# Nanobody changes at a loop and helix of thioredoxin

An asparagine in a loop of Sinobacterium caligoides thioredoxin meets all three binding loops (CDRs) of the starting nanobody. Every structure and outcome here is a computed view of the interface, not a laboratory measurement.

Target sequence: MQESLPAYQKDLAVILEHIDRRDSFVLNIVADWCTDCTERQAPLMAGFVERLNDESILTVQLLAQHEKNEYLSPEHCSFVAKLGGHGFPRTVAFINGIADSESYVEVVEEHTMKKLADKFIQKLRAN

Starting binder: EVQLVESGGGLVQAGGSLRLSCVASGITISTNIMAWYRQPPGNERDWVATIWKGVTVYADSVKGRFTVSRDNAKNTLYLQMNSLEPEDTATYYCWDDNDDIWGQGTLVTVSS

The predicted pose of the binder on its target:
């Protein structure tokens, strides 16, 4: 049964399409087993996404794993590994289809989420 | 207790080869997501390669030159490094993604 998936959660194919089009966007990577993702960050995500959307910044989320030790597919493994591999939740900006070298792991508190959104607004507006 | 111990580092001339080993104890690594990272002197730790089941993934800087593999019977992860360049000089760490356990590292120095 599909629980009420947030509108910002997308399949990998959709995210790869944005990359192929050289879009600029914010990507949040989560795992179902990760309590930092599901209990700490998830309640803050709607506000985070809204803040970025108000600045016309596309924000999307990828589910990488249902269970620990098990990516959803080989393609998920390859994609996440290239972005740093370890650590959930991870948030990273793509600028013209290219992942920024900085990514942010375990940003899960209201204050730091707000600062992170401001940082992404600055980065993506400068491009 | 889970432990990862790297070995096989050393001094090698550019163009040479080395094989690093990472022996795991306290866990069976056959299905784990395992990776190699490296830390060049004075720099941040960089991802090198990941292995998960039959999937191997490489950083662009090492693709075609490095091969990650494992021997399940020996509970050992390997990194075969060919065509070494001075830029490959670093301390190499093996990492168990699922348990977030790092080895102590093994130093590789590539001289010109």
């Amino acid at each position: 049964m599909q629980e009420s998936l947030p509108a910002y959660q997308k399949d990998l194919a959709v995210i790869l399409e944005h990359i192929d089009r050289r879009d600029s966007f914010v990507l949040n990577i989560v795992a179902d087993w990760c309590t930092d993702c599901t209990e700490r960050q998830a309640p803050l995500m709607a506000g985070f996404v809204e803040r970025l959307n108000d600045e016309s910044i596309l924000t999307v989320q990828l589910l990488a794993q249902h269970e620990k030790n098990e990516y959803l597919s080989p393609e998920h493994c390859s994609f996440v590994a290239k972005l740093g591999g370890h650590g959930f939740p991870r948030t990273v900006a793509f600028i013209n289809g290219i992942a920024d070298s900085e990514s942010y792991v375990e940003v899960v508190e209201e204050h730091t989420m707000k600062k992170l959104a401001d940082k992404f607004i600055q980065k993506l507006r400068a491009n | 207790e889970v432990q990862l111990v790297e070995s096989g580092g050393g001094l090698v001339q550019a163009g040479g080869s080395l094989r690093l080993s990472c022996v795991a104890s306290g866990i069976t690594i056959s299905t784990n997501i395992m990776a190699w990272y490296r830390q060049p002197p004075g720099n941040e730790r960089d991802w090198v390669a990941t292995i998960w089941k039959g999937v191997t993934v490489y950083a662009d800087s090492v693709k075609g030159r490095f091969t990650v593999s494992r021997d399940n019977a020996k509970n050992t992860l390997y990194l075969q490094m060919n065509s070494l360049e001075p830029e490959d000089t670093a301390t190499y760490y093996c990492w168990d993604d699922n348990d977030d356990i790092w080895g102590q590292g093994t130093l590789v120095t590539v001289s010109s």

Numbering runs sequentially along each chain and follows no antibody scheme. The asparagine is target Asn69, flanked by Lys68 and Glu70. The site continues along a helix bearing Pro74, Cys77, Ser78, Ala81 and Lys82, then into a loop with Gly84, Gly85 and His86. Each candidate changes the current lead, the best binder so far.

## The helix face and the Asn69 loop

Candidate 1, Val57→Ile, gives a predicted loss in affinity. In CDR2, valine rests against target Ser78, Ala81 and Lys82. Isoleucine keeps Ser78 and reaches Cys77 but leaves the other two, suggesting that the longer branch fits this helix face less well.

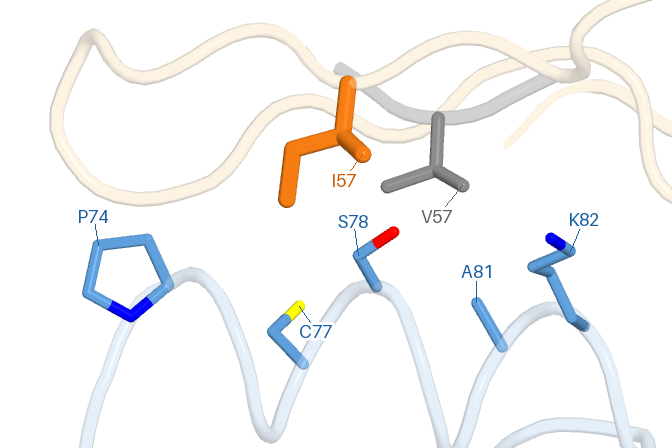
Val57→Ile beside target Cys77, Ser78, Ala81 and Lys82, with the old side chain gray, the new one orange and target residues blue. Dashes in these pictures mark polar contacts in a single prediction; the description keeps to bonds found in a majority of the models.

Candidate 2 is Ile33→Val, and there is reason to expect stronger binding. This CDR1 residue still lies against target Asn69 and Tyr71, and adds a backbone hydrogen bond to Asn69. Binder Asp97 also gains hydrogen bonds with target His86. A smaller side chain may let the loops settle closer in this setting. This becomes the current lead.

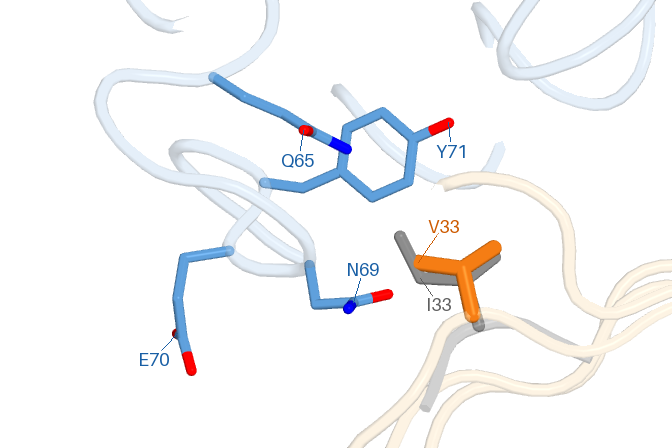
Ile33→Val beside target Asn69 and Tyr71.

## CDR3 and the residues around Lys68

Candidate 3, Asn98→Arg, should bind much less tightly than the current lead. There, Asn98 touches target Trp33, Lys68 and Asn69, and hydrogen-bonds to Gln65 and the Asn69 backbone. Arginine offers only contact with Asn69 and a backbone bond to Lys68, while binder Asp97 loses its bonds to target His86. With these neighbours, little seems to replace the small amide's polar network.

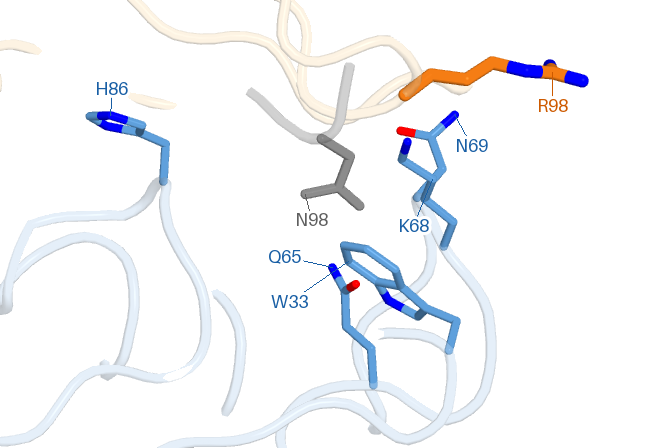
Asn98→Arg among target Trp33, Gln65, Lys68 and Asn69.

Candidate 4 combines Trp52→Phe, Asp97→Pro and Asn98→Asp, for a large computed loss in affinity. No reliable placement on the target emerges. In the lead, Trp52 and Asn98 hydrogen-bond to the target's Asn69 backbone, and Asp97 to its His86. Each replacement removes a hydrogen-bond donor, which may matter, but their effects cannot be separated.

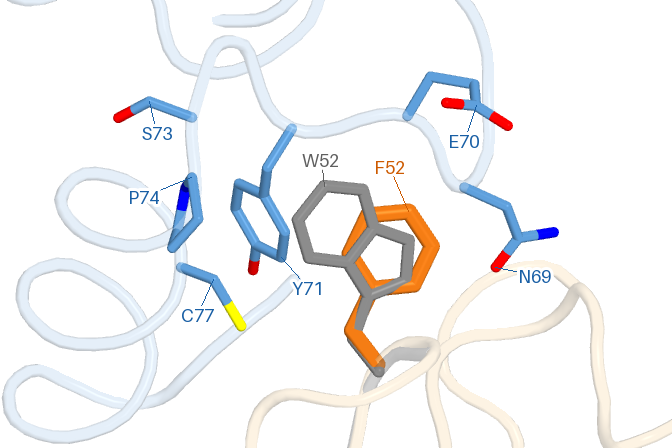
Trp52→Phe, laid onto the earlier design's pose, near target Asn69, Glu70, Tyr71 and Cys77.

For candidate 5, Asp99→Asn, much weaker binding is expected. Aspartate forms a salt bridge with target Lys68, whereas the neutral amide finds no lasting partner. Binder Asn32 and Val33 also lose hydrogen bonds to target Asn69. Since the size barely changes, the missing charge is the likely cause.

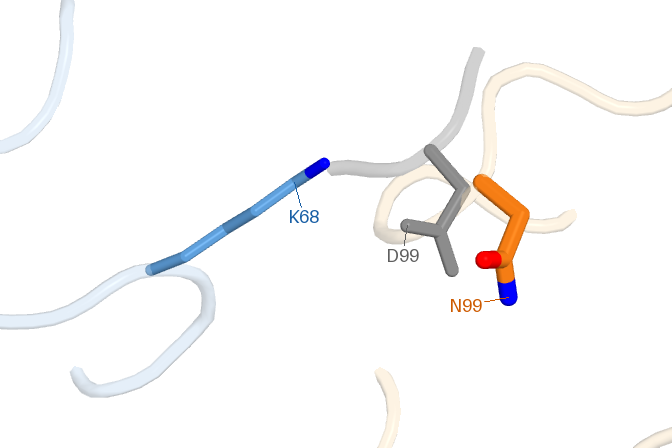
Asp99→Asn near target Lys68.

Candidate 6, Asp99→Tyr, should hold the target far less tightly than the lead. The bridge to target Lys68 disappears, and the ring makes no stable contact in return. Binder Asp97 loses its bonds to target His86 too. Both replacements suggest that this lead relies on an acid near Lys68.

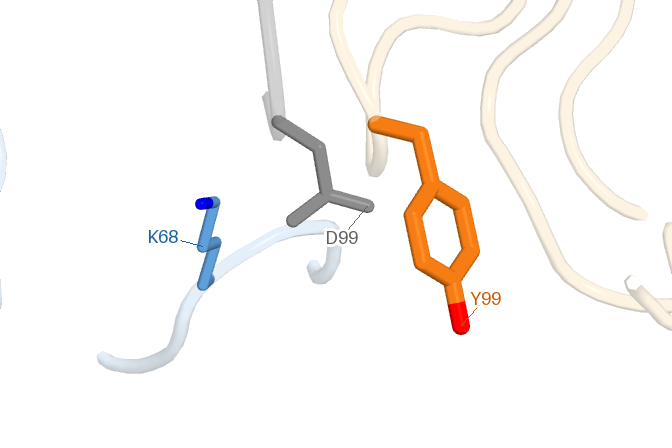
Asp99→Tyr near target Lys68.

## CDR2 along the helix

Candidate 7 carries Thr50→Ile, Tyr58→His and Asp100→Asn, and predicted affinity falls sharply. In the lead, Thr50 sits against target Ala81, Tyr58 grazes target Lys82, and Asp100 has no consistent partner. The variant cannot be placed with confidence, so no new contacts reveal which change is responsible.

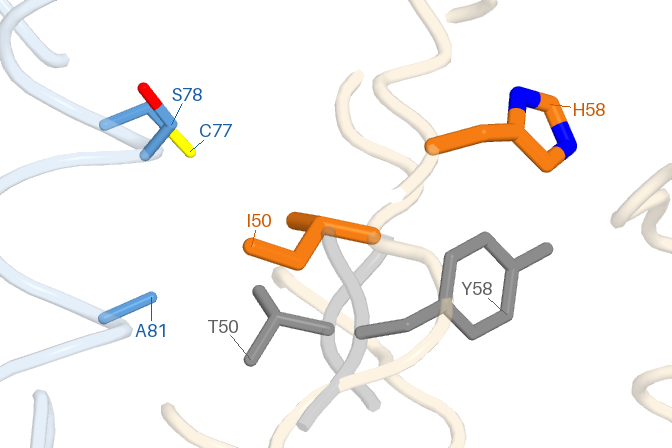
Thr50→Ile and Tyr58→His with target Cys77, Ser78 and Ala81.

In candidate 8, Asn32→Arg, Val55→Asn and Val57→Trp are expected to weaken binding greatly. Asn32 hydrogen-bonds to target Asn69 in the lead, and the two valines cover the target helix from Pro74 to Lys82. The variant's position is uncertain. Added bulk and polarity could disturb these close contacts, though no change is tested alone.

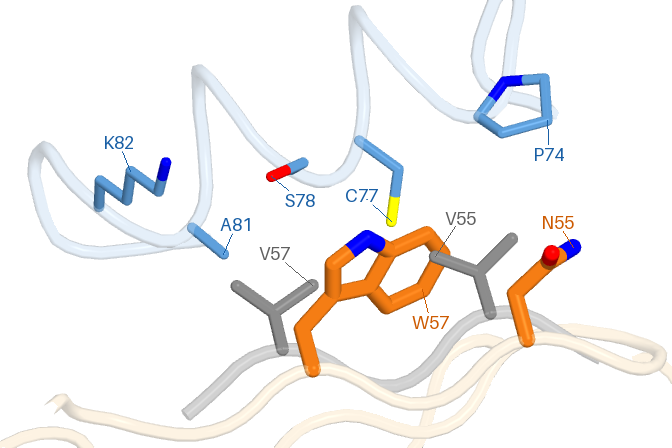
Val57→Trp and Val55→Asn along target Pro74, Cys77, Ser78, Ala81 and Lys82.

## Between Gln65 and His86

Candidate 9, with Val33→Ile, Asp97→Glu and Asn98→Arg, should bind more tightly than the current lead. Where Asp97 engages only target His86, the longer glutamate hydrogen-bonds to Gln65, His86 and the Asn69 backbone, and lies against Lys68. Binder Arg98 touches only target Asn69, and Ile33 keeps valine's contacts. Binder Tyr37 shifts its hydrogen bond from the target's Gly84 backbone to that of His86, and binder Asp99 loses its salt bridge.

Glu97 appears to take over the bonds Asn98 made, which could explain why arginine is tolerated here and not in candidate 3. No single change can be credited, and all three carry forward into the new lead.

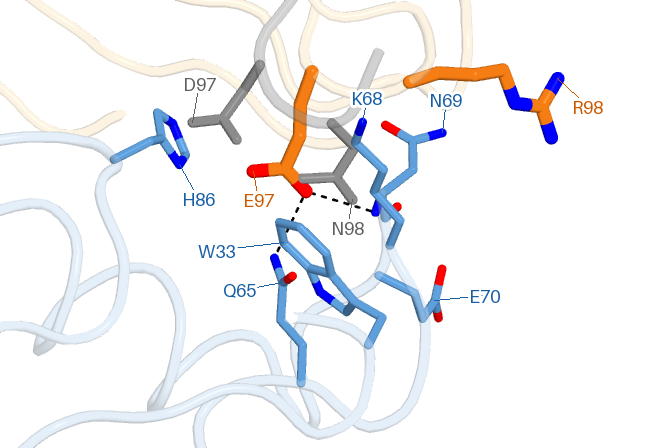
Asp97→Glu and Asn98→Arg, with the old binder laid onto the new pose, among target Gln65, Lys68, Asn69 and His86.

## Ala81 and the flanking loops

Candidate 10 brings Thr50→Val, Val57→Ser and Arg98→Lys, with a large modelled drop in affinity. Val50 adds target Cys77 to the Ala81 contact, and Lys98 meets target Asn69 as arginine does. Ser57, however, keeps only Ser78 of the target helix, and binder Trp47 leaves target Gly84 and Gly85. Thinner nonpolar coverage is a plausible contributor.

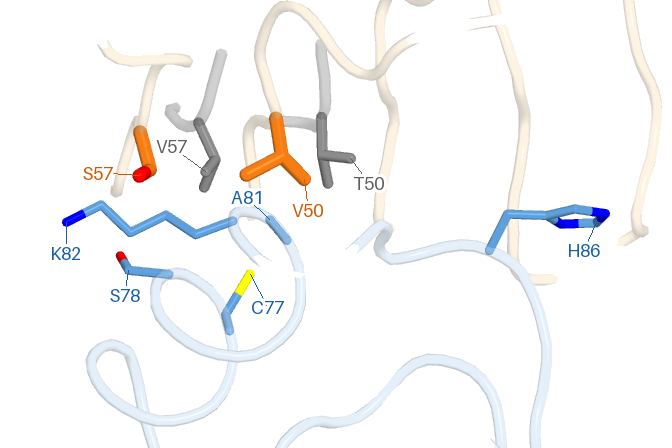
Val57→Ser and Thr50→Val against target Cys77, Ser78, Ala81 and Lys82.

Candidate 11 joins Thr50→His, Tyr58→Glu and Glu97→Asn, and there is reason to expect much weaker binding. His50 retains target Ala81 and reaches Gly85, but binder position 58 loses its backbone hydrogen bond to target Lys82. Asn97 only brushes target Lys68 and Asn69. Losing glutamate's network probably matters, though the other changes may share the cost.

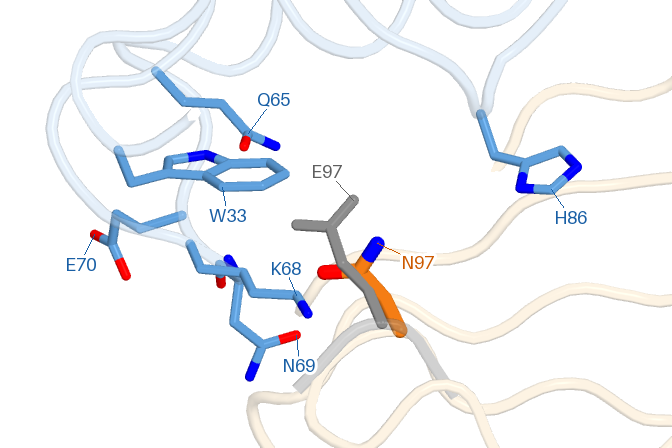
Glu97→Asn among target Gln65, Lys68, Asn69 and His86.

## The rim of the interface

Candidate 12, Asp100→Tyr, should bind far less tightly than the lead. Aspartate just skims target Lys68, and tyrosine just skims target His86 and Gly87. Elsewhere, hydrogen bonds to target Asn69 appear, while binder Asp60 loses a salt bridge to target Lys82 and binder Trp47 and Val57 lose some packing. The faint local contacts do not explain so large an effect.

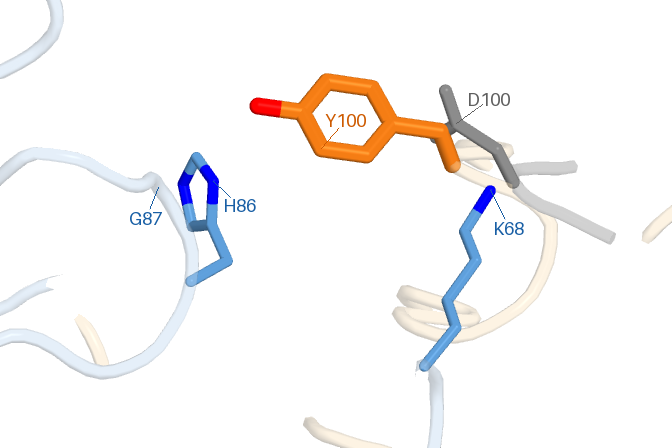
Asp100→Tyr near target Lys68, His86 and Gly87.

Candidate 13, Thr31→Val, shows essentially no change in predicted affinity. Both similarly sized residues scarcely reach target Asn69, so the hydroxyl seems to contribute little. The lead keeps threonine.

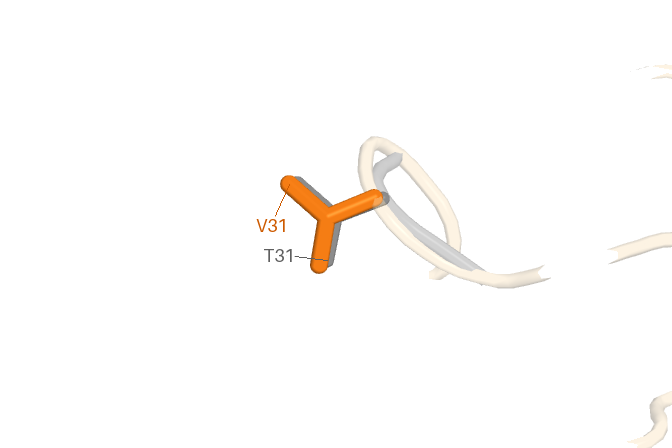
Thr31→Val, with no target residue close enough to be drawn.

## Side chains facing His86, Ala81 and Asn69

With candidate 14, Glu97→Phe, binding is expected to be much weaker. The ring contacts target Trp33, Gln65, Asn69, His86 and Phe88, but cannot make glutamate's side-chain hydrogen bonds. Binder Tyr37 loses its bond to the target's His86 backbone, and binder Trp47 leaves the target glycines. Broad packing seems a poor substitute for polar pairing here.

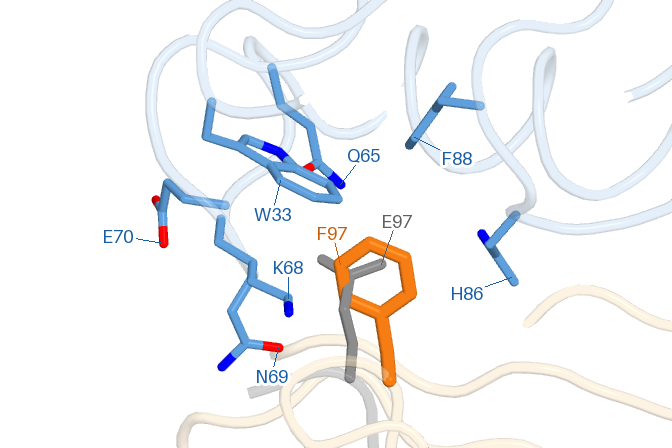
Glu97→Phe among target Trp33, Gln65, Asn69, His86 and Phe88.

Candidate 15, Thr50→Asn, should bind less tightly than the lead. Both residues rest on target Ala81, so the contacts leave the loss unexplained. Threonine's compact, branched shape may simply suit the space better.

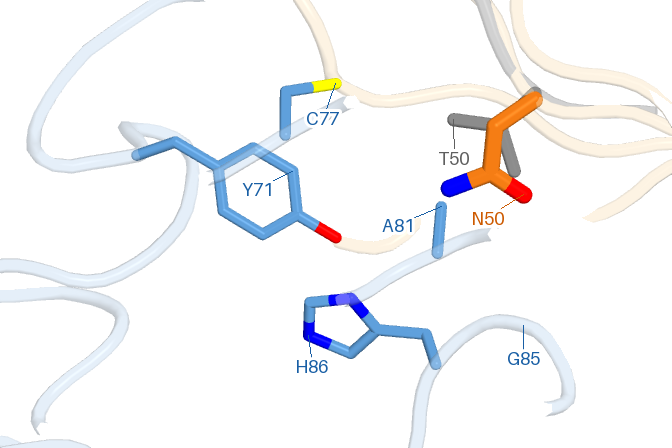
Thr50→Asn near target Tyr71, Cys77 and Ala81.

Candidate 16 combines Asn32→Tyr, Ile33→Leu and Glu97→Asp, for a large predicted loss in affinity. All three original residues hydrogen-bond with target Asn69, and the variant has no dependable bound arrangement. A bulky ring, altered branching and a shorter acid may jointly unsettle that cluster, but their shares are unknown.

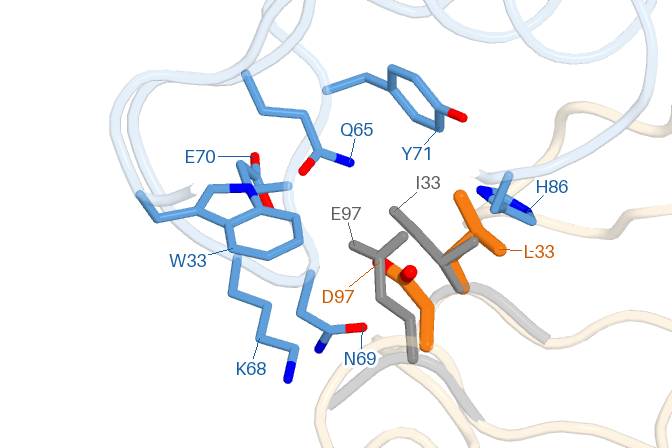
Glu97→Asp and Ile33→Leu, laid onto the earlier design's pose, near target Gln65, Asn69, Tyr71 and His86.

## The whole interface

The best design overall is candidate 9, with a confidently modelled interface and much better predicted binding than the start. Because position 33 returns to isoleucine, its net changes are Asp97→Glu and Asn98→Arg.

Final binder: EVQLVESGGGLVQAGGSLRLSCVASGITISTNIMAWYRQPPGNERDWVATIWKGVTVYADSVKGRFTVSRDNAKNTLYLQMNSLEPEDTATYYCWDERDDIWGQGTLVTVSS

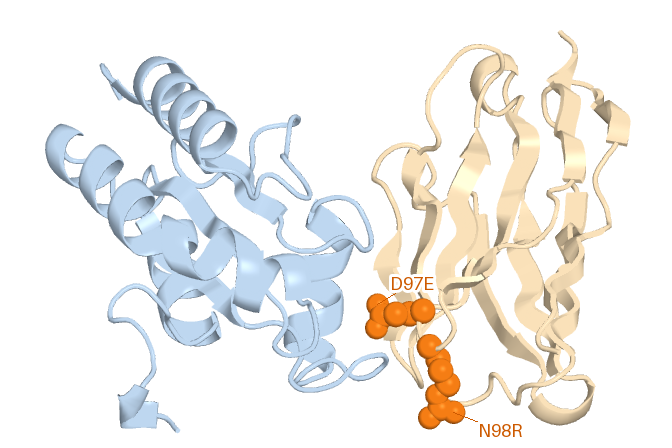
The final complex, with the target pale blue, the binder pale orange, and the changed side chains Glu97 and Arg98 as orange spheres.

The predictions favor a CDR3 side chain that hydrogen-bonds to target Gln65 and the Asn69 backbone. Binder Asn98 does this in an earlier lead, and Glu97 does it in the best design while also reaching target His86. Arg98 is favored only in a design that also has Glu97. In CDR1, Asn32 and a branched hydrophobic residue at 33, valine or isoleucine, hold target Asn69 as well.

Against the target helix, the predictions favor compact side chains, namely binder Thr50 and Val57. Binder Trp47, Trp52 and Val55 supply further packing, Lys53 pairs with target Glu70, and Asp60 pairs with target Lys82, although none of these is tested alone. Binder position 31 tolerates valine.

The predictions disfavor phenylalanine at binder position 97, isoleucine at 57, asparagine at 50 and tyrosine at 100, as well as removing Asp99 while it pairs with target Lys68. Overall, they favor acids and hydrogen-bonding groups at the target's polar loop, and small, closely fitting side chains along its helix.